# Substitutions in a minibinder against an Oxyuridae SH2 protein

The target was an SH2 domain-containing protein from the pinworm family Oxyuridae, and the sequence used may represent just one of its domains.

Target sequence: MFCRTNGIFLGREGYFERDFIHYDVDRVLAEGRLINCDVGTFLIRLRQNNSLALSIRATKKVLHIKLEIKNNFPTFKLHNNLWVLGEGPSFTSIASVIRYYRTHPLPIRGADHVLLRTPILAANSF

Starting binder, 68 residues: NEELEREVDRLIEEYIEAIREERRRPGPAERRVIALAREILALLGKLPPDAEARKLAAMQERARAAAQ

Folding the sequences together gives this model.
Amino acid sequence: MFCRTNGIFLGREGYFERDFIHYDVDRVLAEGRLINCDVGTFLIRLRQNNSLALSIRATKKVLHIKLEIKNNFPTFKLHNNLWVLGEGPSFTSIASVIRYYRTHPLPIRGADHVLLRTPILAANSF
Amino acid sequence: NEELEREVDRLIEEYIEAIREERRRPGPAERRVIALAREILALLGKLPPDAEARKLAAMQERARAAAQ
């Protein structure tokens, strides 16, 4: 089984949002799709509890990190979503999360300085 | 860009002051707090992600303190 990466040309925000999330890929399938990929290959998937996870090919194995929405401003509720990967900082979009972790270590034990590189997009997954 | 970061910083200061006003006297500044927050979040998304994360974290911390 060889690595299948598509959508290397990431640029359109609407395209990324709809095409990023794998609705039919659980943890086990994500591991199977990533294990033969280069370190830094990743995907975003829907978990059974309707939250998101980022799965990534790390140095020795595939790792999984929660990707959560927070709307936590004091005084007033905002309808804008803030995105947080694991226990990391907040961002205004998933695109900002991805851009940040291309140059910053992932917020998970065992990542060993792994950075996000190549996404597997849902629109072209098998 | 340095000019965009300065504009964001100015708006954050206005936002924090609006929160303080709303804490002292509820009502009059409410719409302004909401409008400033929305504008700041939109501009934050245009910054490099390091700056976005740093300013957002500082904004949330200061807003929390101002609301107490």

The site lay mostly on the target's loops. The binder's second helix met the stretch around F76, L78 and N80. Its third helix met F73, the strand residue L82, the loop from P89 to T92, H104, and a helix bearing S96, R99 and Y100.

All structures and binding outcomes here were predictions, with no experimental measurements behind them. Each variant was made from the baseline, the best design up to that point, and compared with it.

## Helix 1 and the loop before helix 3

The predicted verdict on Y15W in the binder was much worse binding. Y15, in helix 1, had only grazed the target's F73, and with tryptophan there the binder could not be placed reliably. The larger ring may have disturbed the packing of the binder's own helices, though so faint a contact offered little evidence.

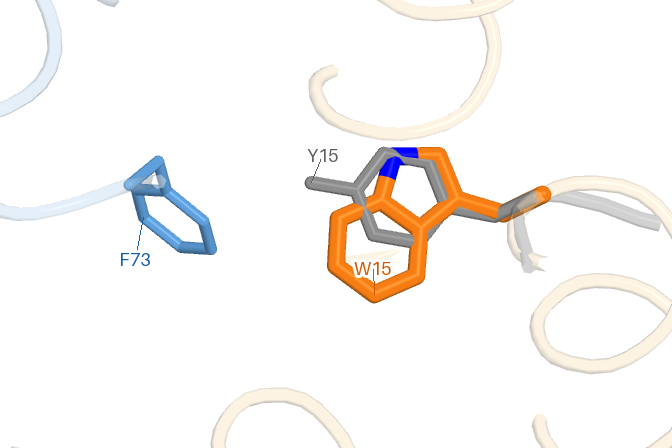
Y15W overlaid on the baseline pose near the target's F73, with the old side chain gray, the new one orange and target residues blue. These views use one predicted model apiece and draw its polar contacts as dashes; the text follows the consensus of the predictions, so the two can differ.

The binder was altered by L47P, and its predicted grip loosened greatly. Loop residue L47 had brushed the target's R99, whereas the variant had no dependable binding mode. Proline restricts the backbone and might have reshaped the approach to helix 3.

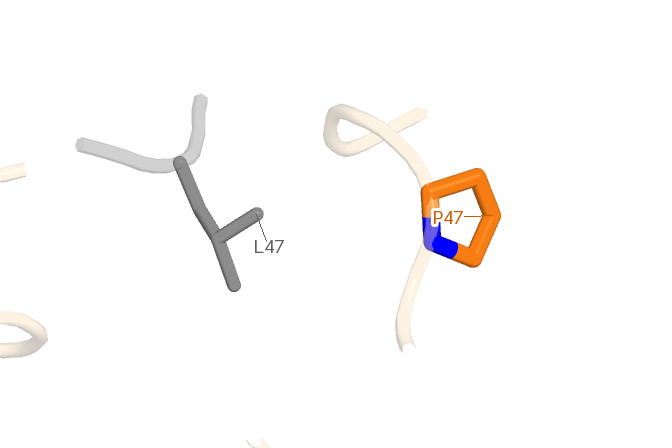
L47P overlaid on the baseline pose, with no target residue close enough to be drawn.

## The faces of helices 2 and 3

With A53K, the modelled interaction was badly undermined. The binder's A53 had rested against the target's P89 and F91, and no convincing complex formed with lysine. A long, charged side chain probably could not fit where a methyl group had met two nonpolar rings.

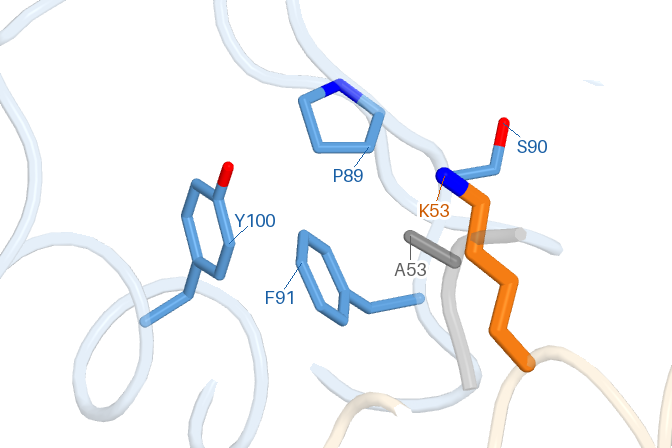
A53K with the target's P89, S90, F91 and Y100.

V33I was an affinity-neutral change in the prediction. In helix 2, isoleucine leaned on the target's F76 as valine had, suggesting room for one more carbon. The binder's R64 also gained contact with the target's P74, without evident benefit, and V33 was retained.

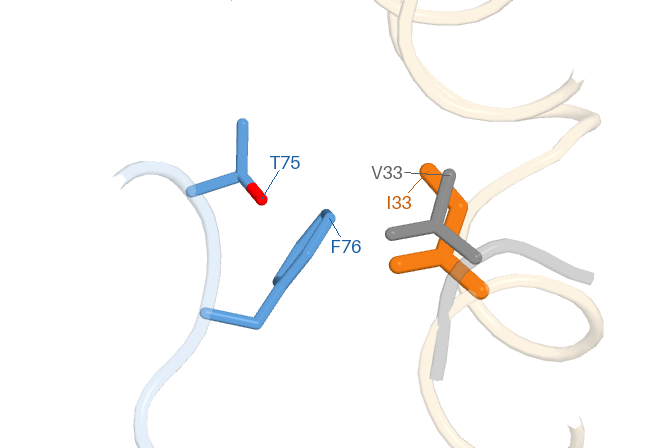
V33I beside the target's T75 and F76.

E52L sharply weakened predicted binding. The binder's E52, in helix 3, had lain against the target's F91 and T92, hydrogen bonding to the T92 backbone and to the T92 and S96 side chains. Leucine cannot make those bonds, which may be why its binding mode was left uncertain.

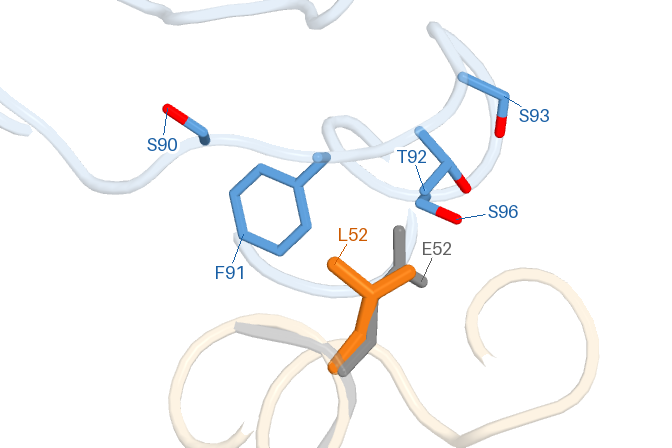
E52L overlaid on the baseline pose, with the target's S90, F91, T92, S93 and S96.

For E52D, the computed verdict was worse binding. Aspartate still touched the target's T92 and hydrogen bonded to T92 and S96, but lost the backbone bond and the F91 contact. New contacts from the binder's L44, P49 and D50 to the target's T92, S96 and Y100, respectively, did not compensate. Read alongside E52L, this suggested that both the carboxylate and its reach mattered.

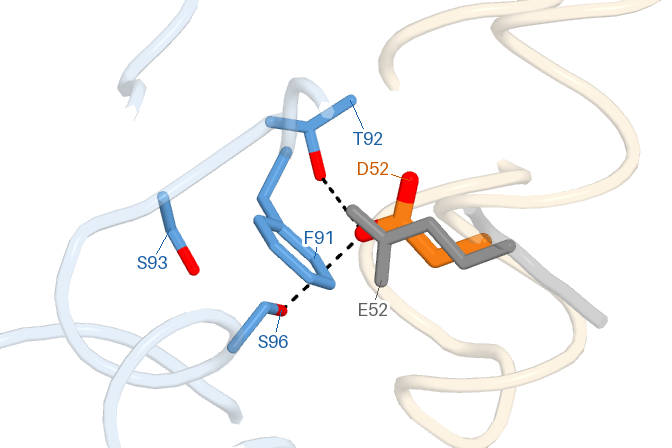
E52D with the target's F91, T92, S93 and S96.

E30S altered helix 2, and the binder's modelled hold became far looser. E30 had made no persistent contact with the target, yet the serine variant lacked a reliable placement. The contacts did not explain this, although serine's lower tendency to form helices could have contributed.

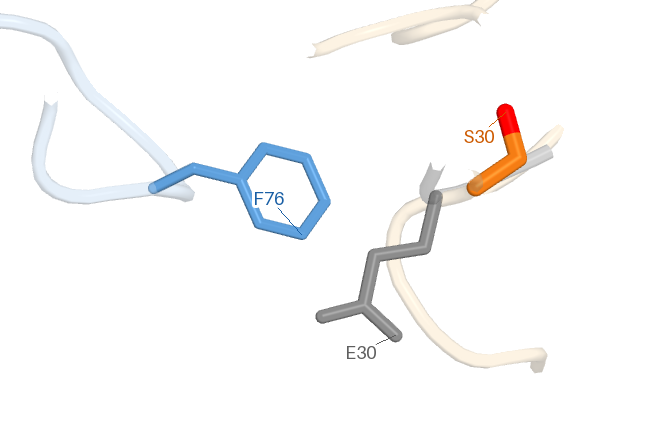
E30S overlaid on the baseline pose near the target's F76.

Owing to V33Y, the predicted interaction was severely undermined. The binder's V33 had sat against the target's F76, and tyrosine gave no trustworthy complex. Since isoleucine had been tolerated, the position seemed to accept a modest aliphatic group but not this bulky, hydroxyl-bearing ring.

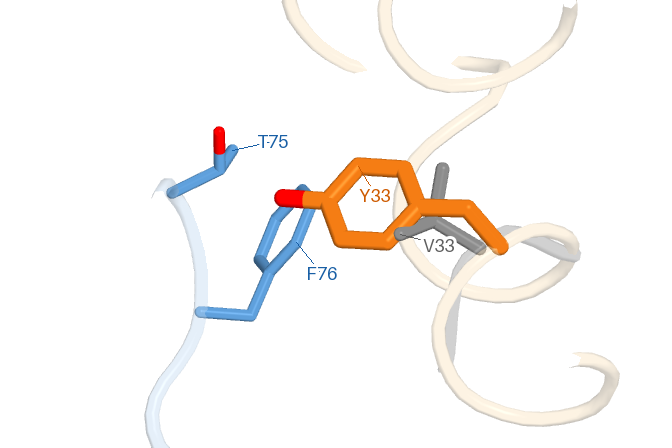
V33Y overlaid on the baseline pose beside the target's T75 and F76.

For the modelled complex, A37L was a strongly affinity-reducing change. The binder's A37 had nestled against the target's L78, but the leucine variant could not be docked with confidence. Helix 2 probably approached too closely here to admit a larger side chain, even a hydrophobic one.

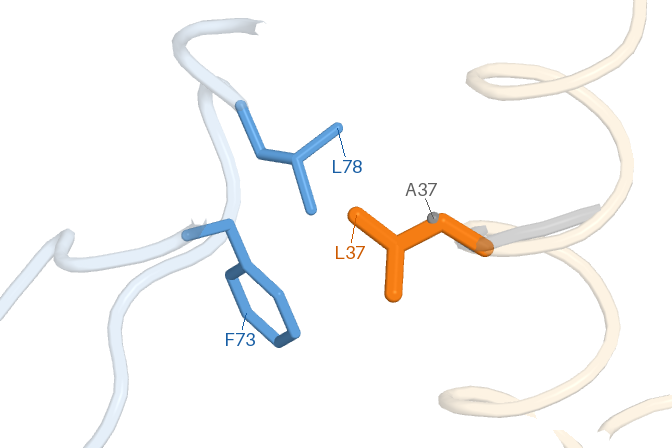
A37L overlaid on the baseline pose, with the target's F73 and L78.

R38K improved predicted binding. In helix 2, R38 had had no lasting contact with the target, whereas lysine lay against the target's L78. Its slimmer end may have let the chain settle beside the leucine while leaving the charge exposed to water. This variant became the baseline.

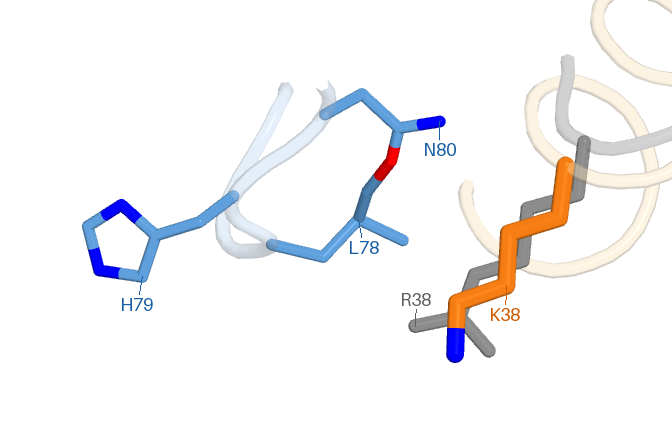
R38K with the target's L78, H79 and N80.

## Helix 1 and the surface around F73 and L78

On the R38K baseline, the predicted verdict for Y15W was much worse binding. Tyrosine's glancing contact with the target's F73 again gave way to an uncertain placement. The same result in both backgrounds suggested a difficulty with tryptophan itself.

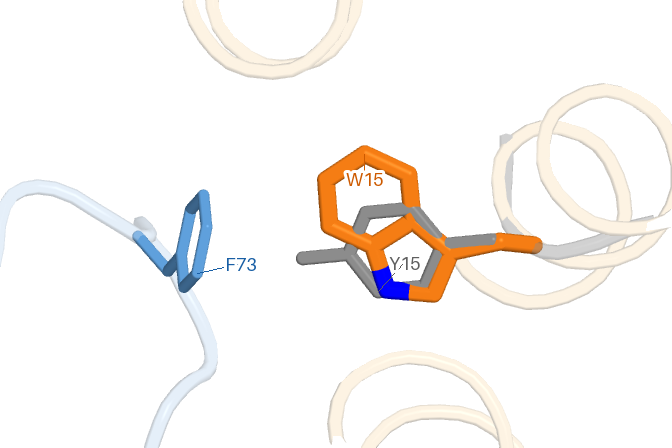
Y15W overlaid on the R38K baseline pose near the target's F73.

The binder was altered by K38L, which greatly loosened its computed grip. Lysine had touched the target's L78, and leucine yielded no credible complex. A hydrophobic neighbour was evidently not enough to make leucine suitable, perhaps because the position needed a flexible chain with a polar tip.

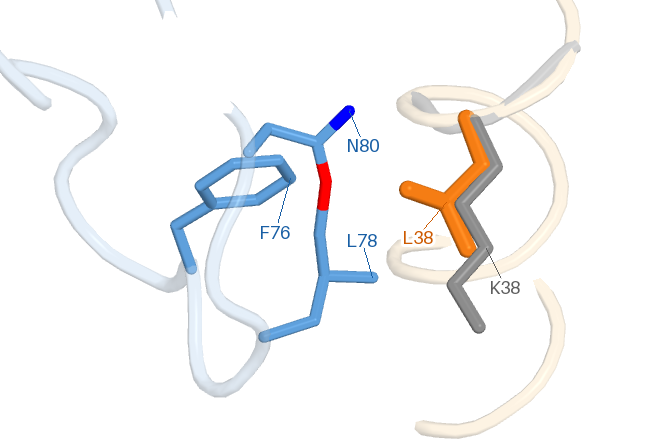
K38L overlaid on the baseline pose, with the target's F76, L78 and N80.

Due to L56K, the predicted interaction was heavily undermined. In the baseline, the binder's L56 sat among the target's F73, L82, S90 and F91; with lysine, no binding mode was well supported. Burying a charge in this largely nonpolar patch was the likely cost.

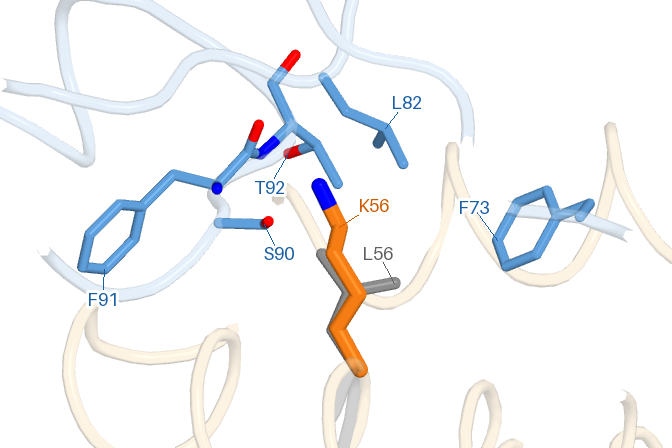
L56K overlaid on the baseline pose among the target's F73, L82, S90, F91 and T92.

## Helix 2 beside T92 and N80

L44M was predicted to be affinity-neutral. Both leucine and methionine only skimmed the target's T92, so this peripheral position in helix 2 seemed indifferent to an exchange of similar hydrophobic residues. The baseline kept L44.

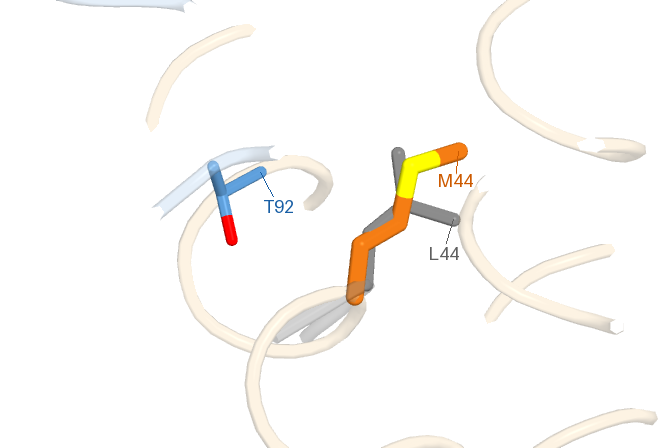
L44M next to the target's T92.

K38Q improved computed binding. Lysine's firmer contact with the target's L78 became light contacts from glutamine to L78 and N80, so closer packing did not account for the gain. A neutral amide may have suited this partly polar edge better than a positive charge. Q38 was carried forward in the new baseline.

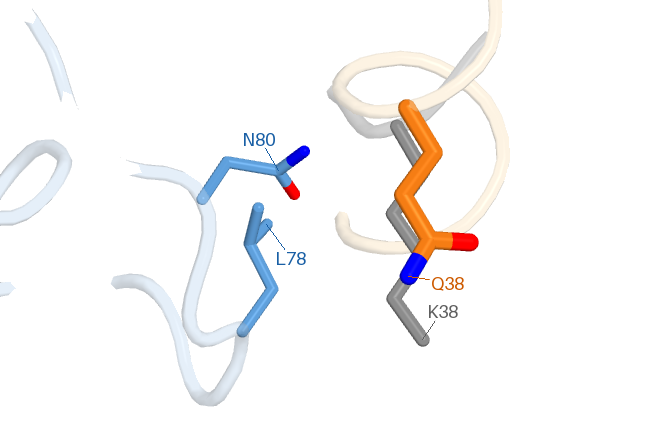
K38Q beside the target's L78 and N80.

## The ends of helix 3

With Q60V in the binder, the predicted verdict was steady binding. Valine kept glutamine's contact with the target's F73 and added N72, while the binder's R64 gained a hydrogen bond to the N72 backbone. These additions brought no clear advantage, and Q60 stayed.

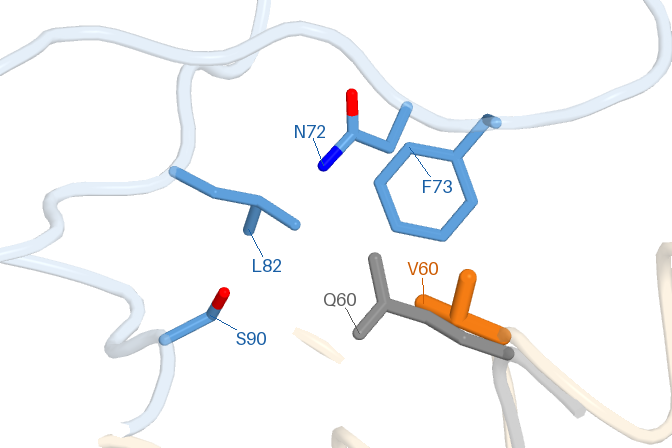
Q60V with the target's N72, F73, L82 and S90.

P49L altered the start of helix 3 and greatly loosened the predicted grip. Proline had rested on the target's R99 and Y100. Leucine kept these contacts and reached F91 and S96 as well, but the binder's I34 lost contact with the target's L78. The bulkier residue may have tilted the binder, or the helix may have needed proline's rigidity at its start.

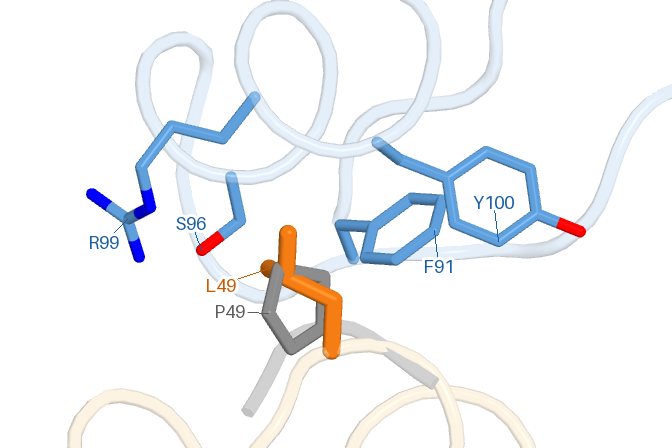
P49L with the target's F91, S96, R99 and Y100.

## Helix 2 facing F76, L78 and N80

Through A37N, the modelled interaction was much undermined. In this baseline the binder's A37 lay against the target's F76. Asparagine instead touched L78 and hydrogen bonded to N80. As with leucine earlier, extra bulk probably hindered the helix's close approach, and the new bond did not make up for it.

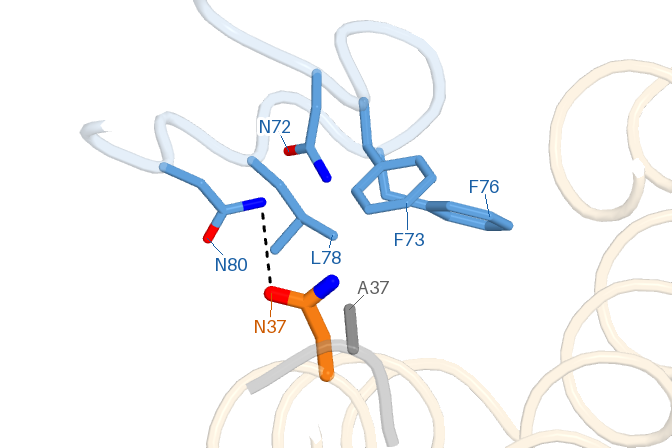
A37N with the target's N72, F73, F76, L78 and N80.

Q38D was a strongly affinity-reducing change in the prediction. Glutamine had lightly touched the target's L78 and N80, whereas aspartate left the complex poorly defined. Its short reach, negative charge or weak helix-forming tendency could each have been responsible. Aspartate and leucine both branch close to the backbone, unlike the better-scoring lysine and glutamine.

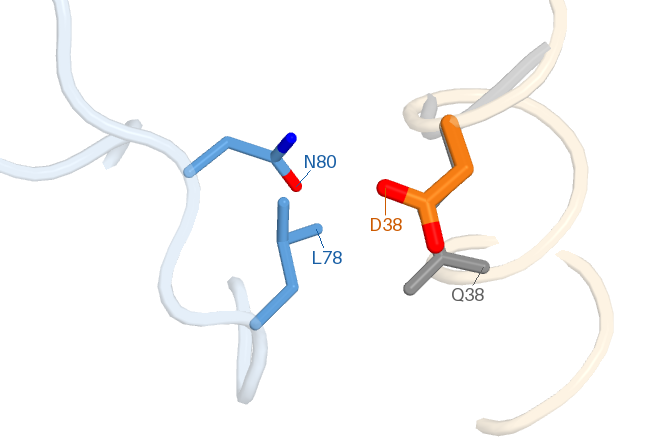
Q38D overlaid on the baseline pose beside the target's L78 and N80.

## The overall interface

The best design differed from the start only by R38Q, reached by way of lysine. It was predicted to bind far better, with a confidently modelled interface.

Final binder: NEELEREVDRLIEEYIEAIREERRRPGPAERRVIALAQEILALLGKLPPDAEARKLAAMQERARAAAQ

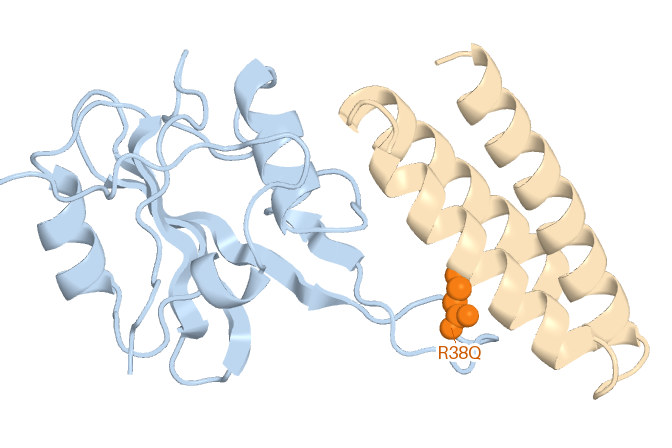
The final complex, with the target pale blue, the binder pale orange and the side chain that differs from the start shown as orange spheres.

In this model the binder's Y15 and A37 joined V33 against the target's F76, and its I34 met L78. The binder's E30 formed a salt bridge with the target's K77, and its L41 touched N80 and T92. Several of these contacts were new, hinting that position 38 acted partly by changing how the binder sat.

## What the target favored

On helix 3 of the binder, the predictions favored glutamate at 52, long enough to hydrogen bond to the target's T92 backbone as well as to the T92 and S96 side chains. Around the target's F91 they favored a small alanine at 53 and a hydrophobic leucine at 56, with proline at 49 against R99 and Y100. The binder's D50 bond to H104 and M59 contact with F73 were present at both start and finish but went untested. Position 60 accepted glutamine or valine.

On helix 2, the predictions favored valine or isoleucine at 33 and alanine at 37, both facing the target's F76. Position 38 did best with the flexible, neutral, polar glutamine, followed by lysine, and position 44 accepted leucine or methionine. The binder's Y15, E30 and L47 were worth keeping despite having little or no initial contact with the target.

The predictions disfavored extra bulk at binder positions 15, 37 and 49, tyrosine at 33, lysine at 53 or 56, a shorter or nonpolar residue at 52, and leucine or aspartate at 38. Added contacts alone were a poor guide to predicted affinity, and side chains that preserved the close fit of helices 2 and 3 generally fared better.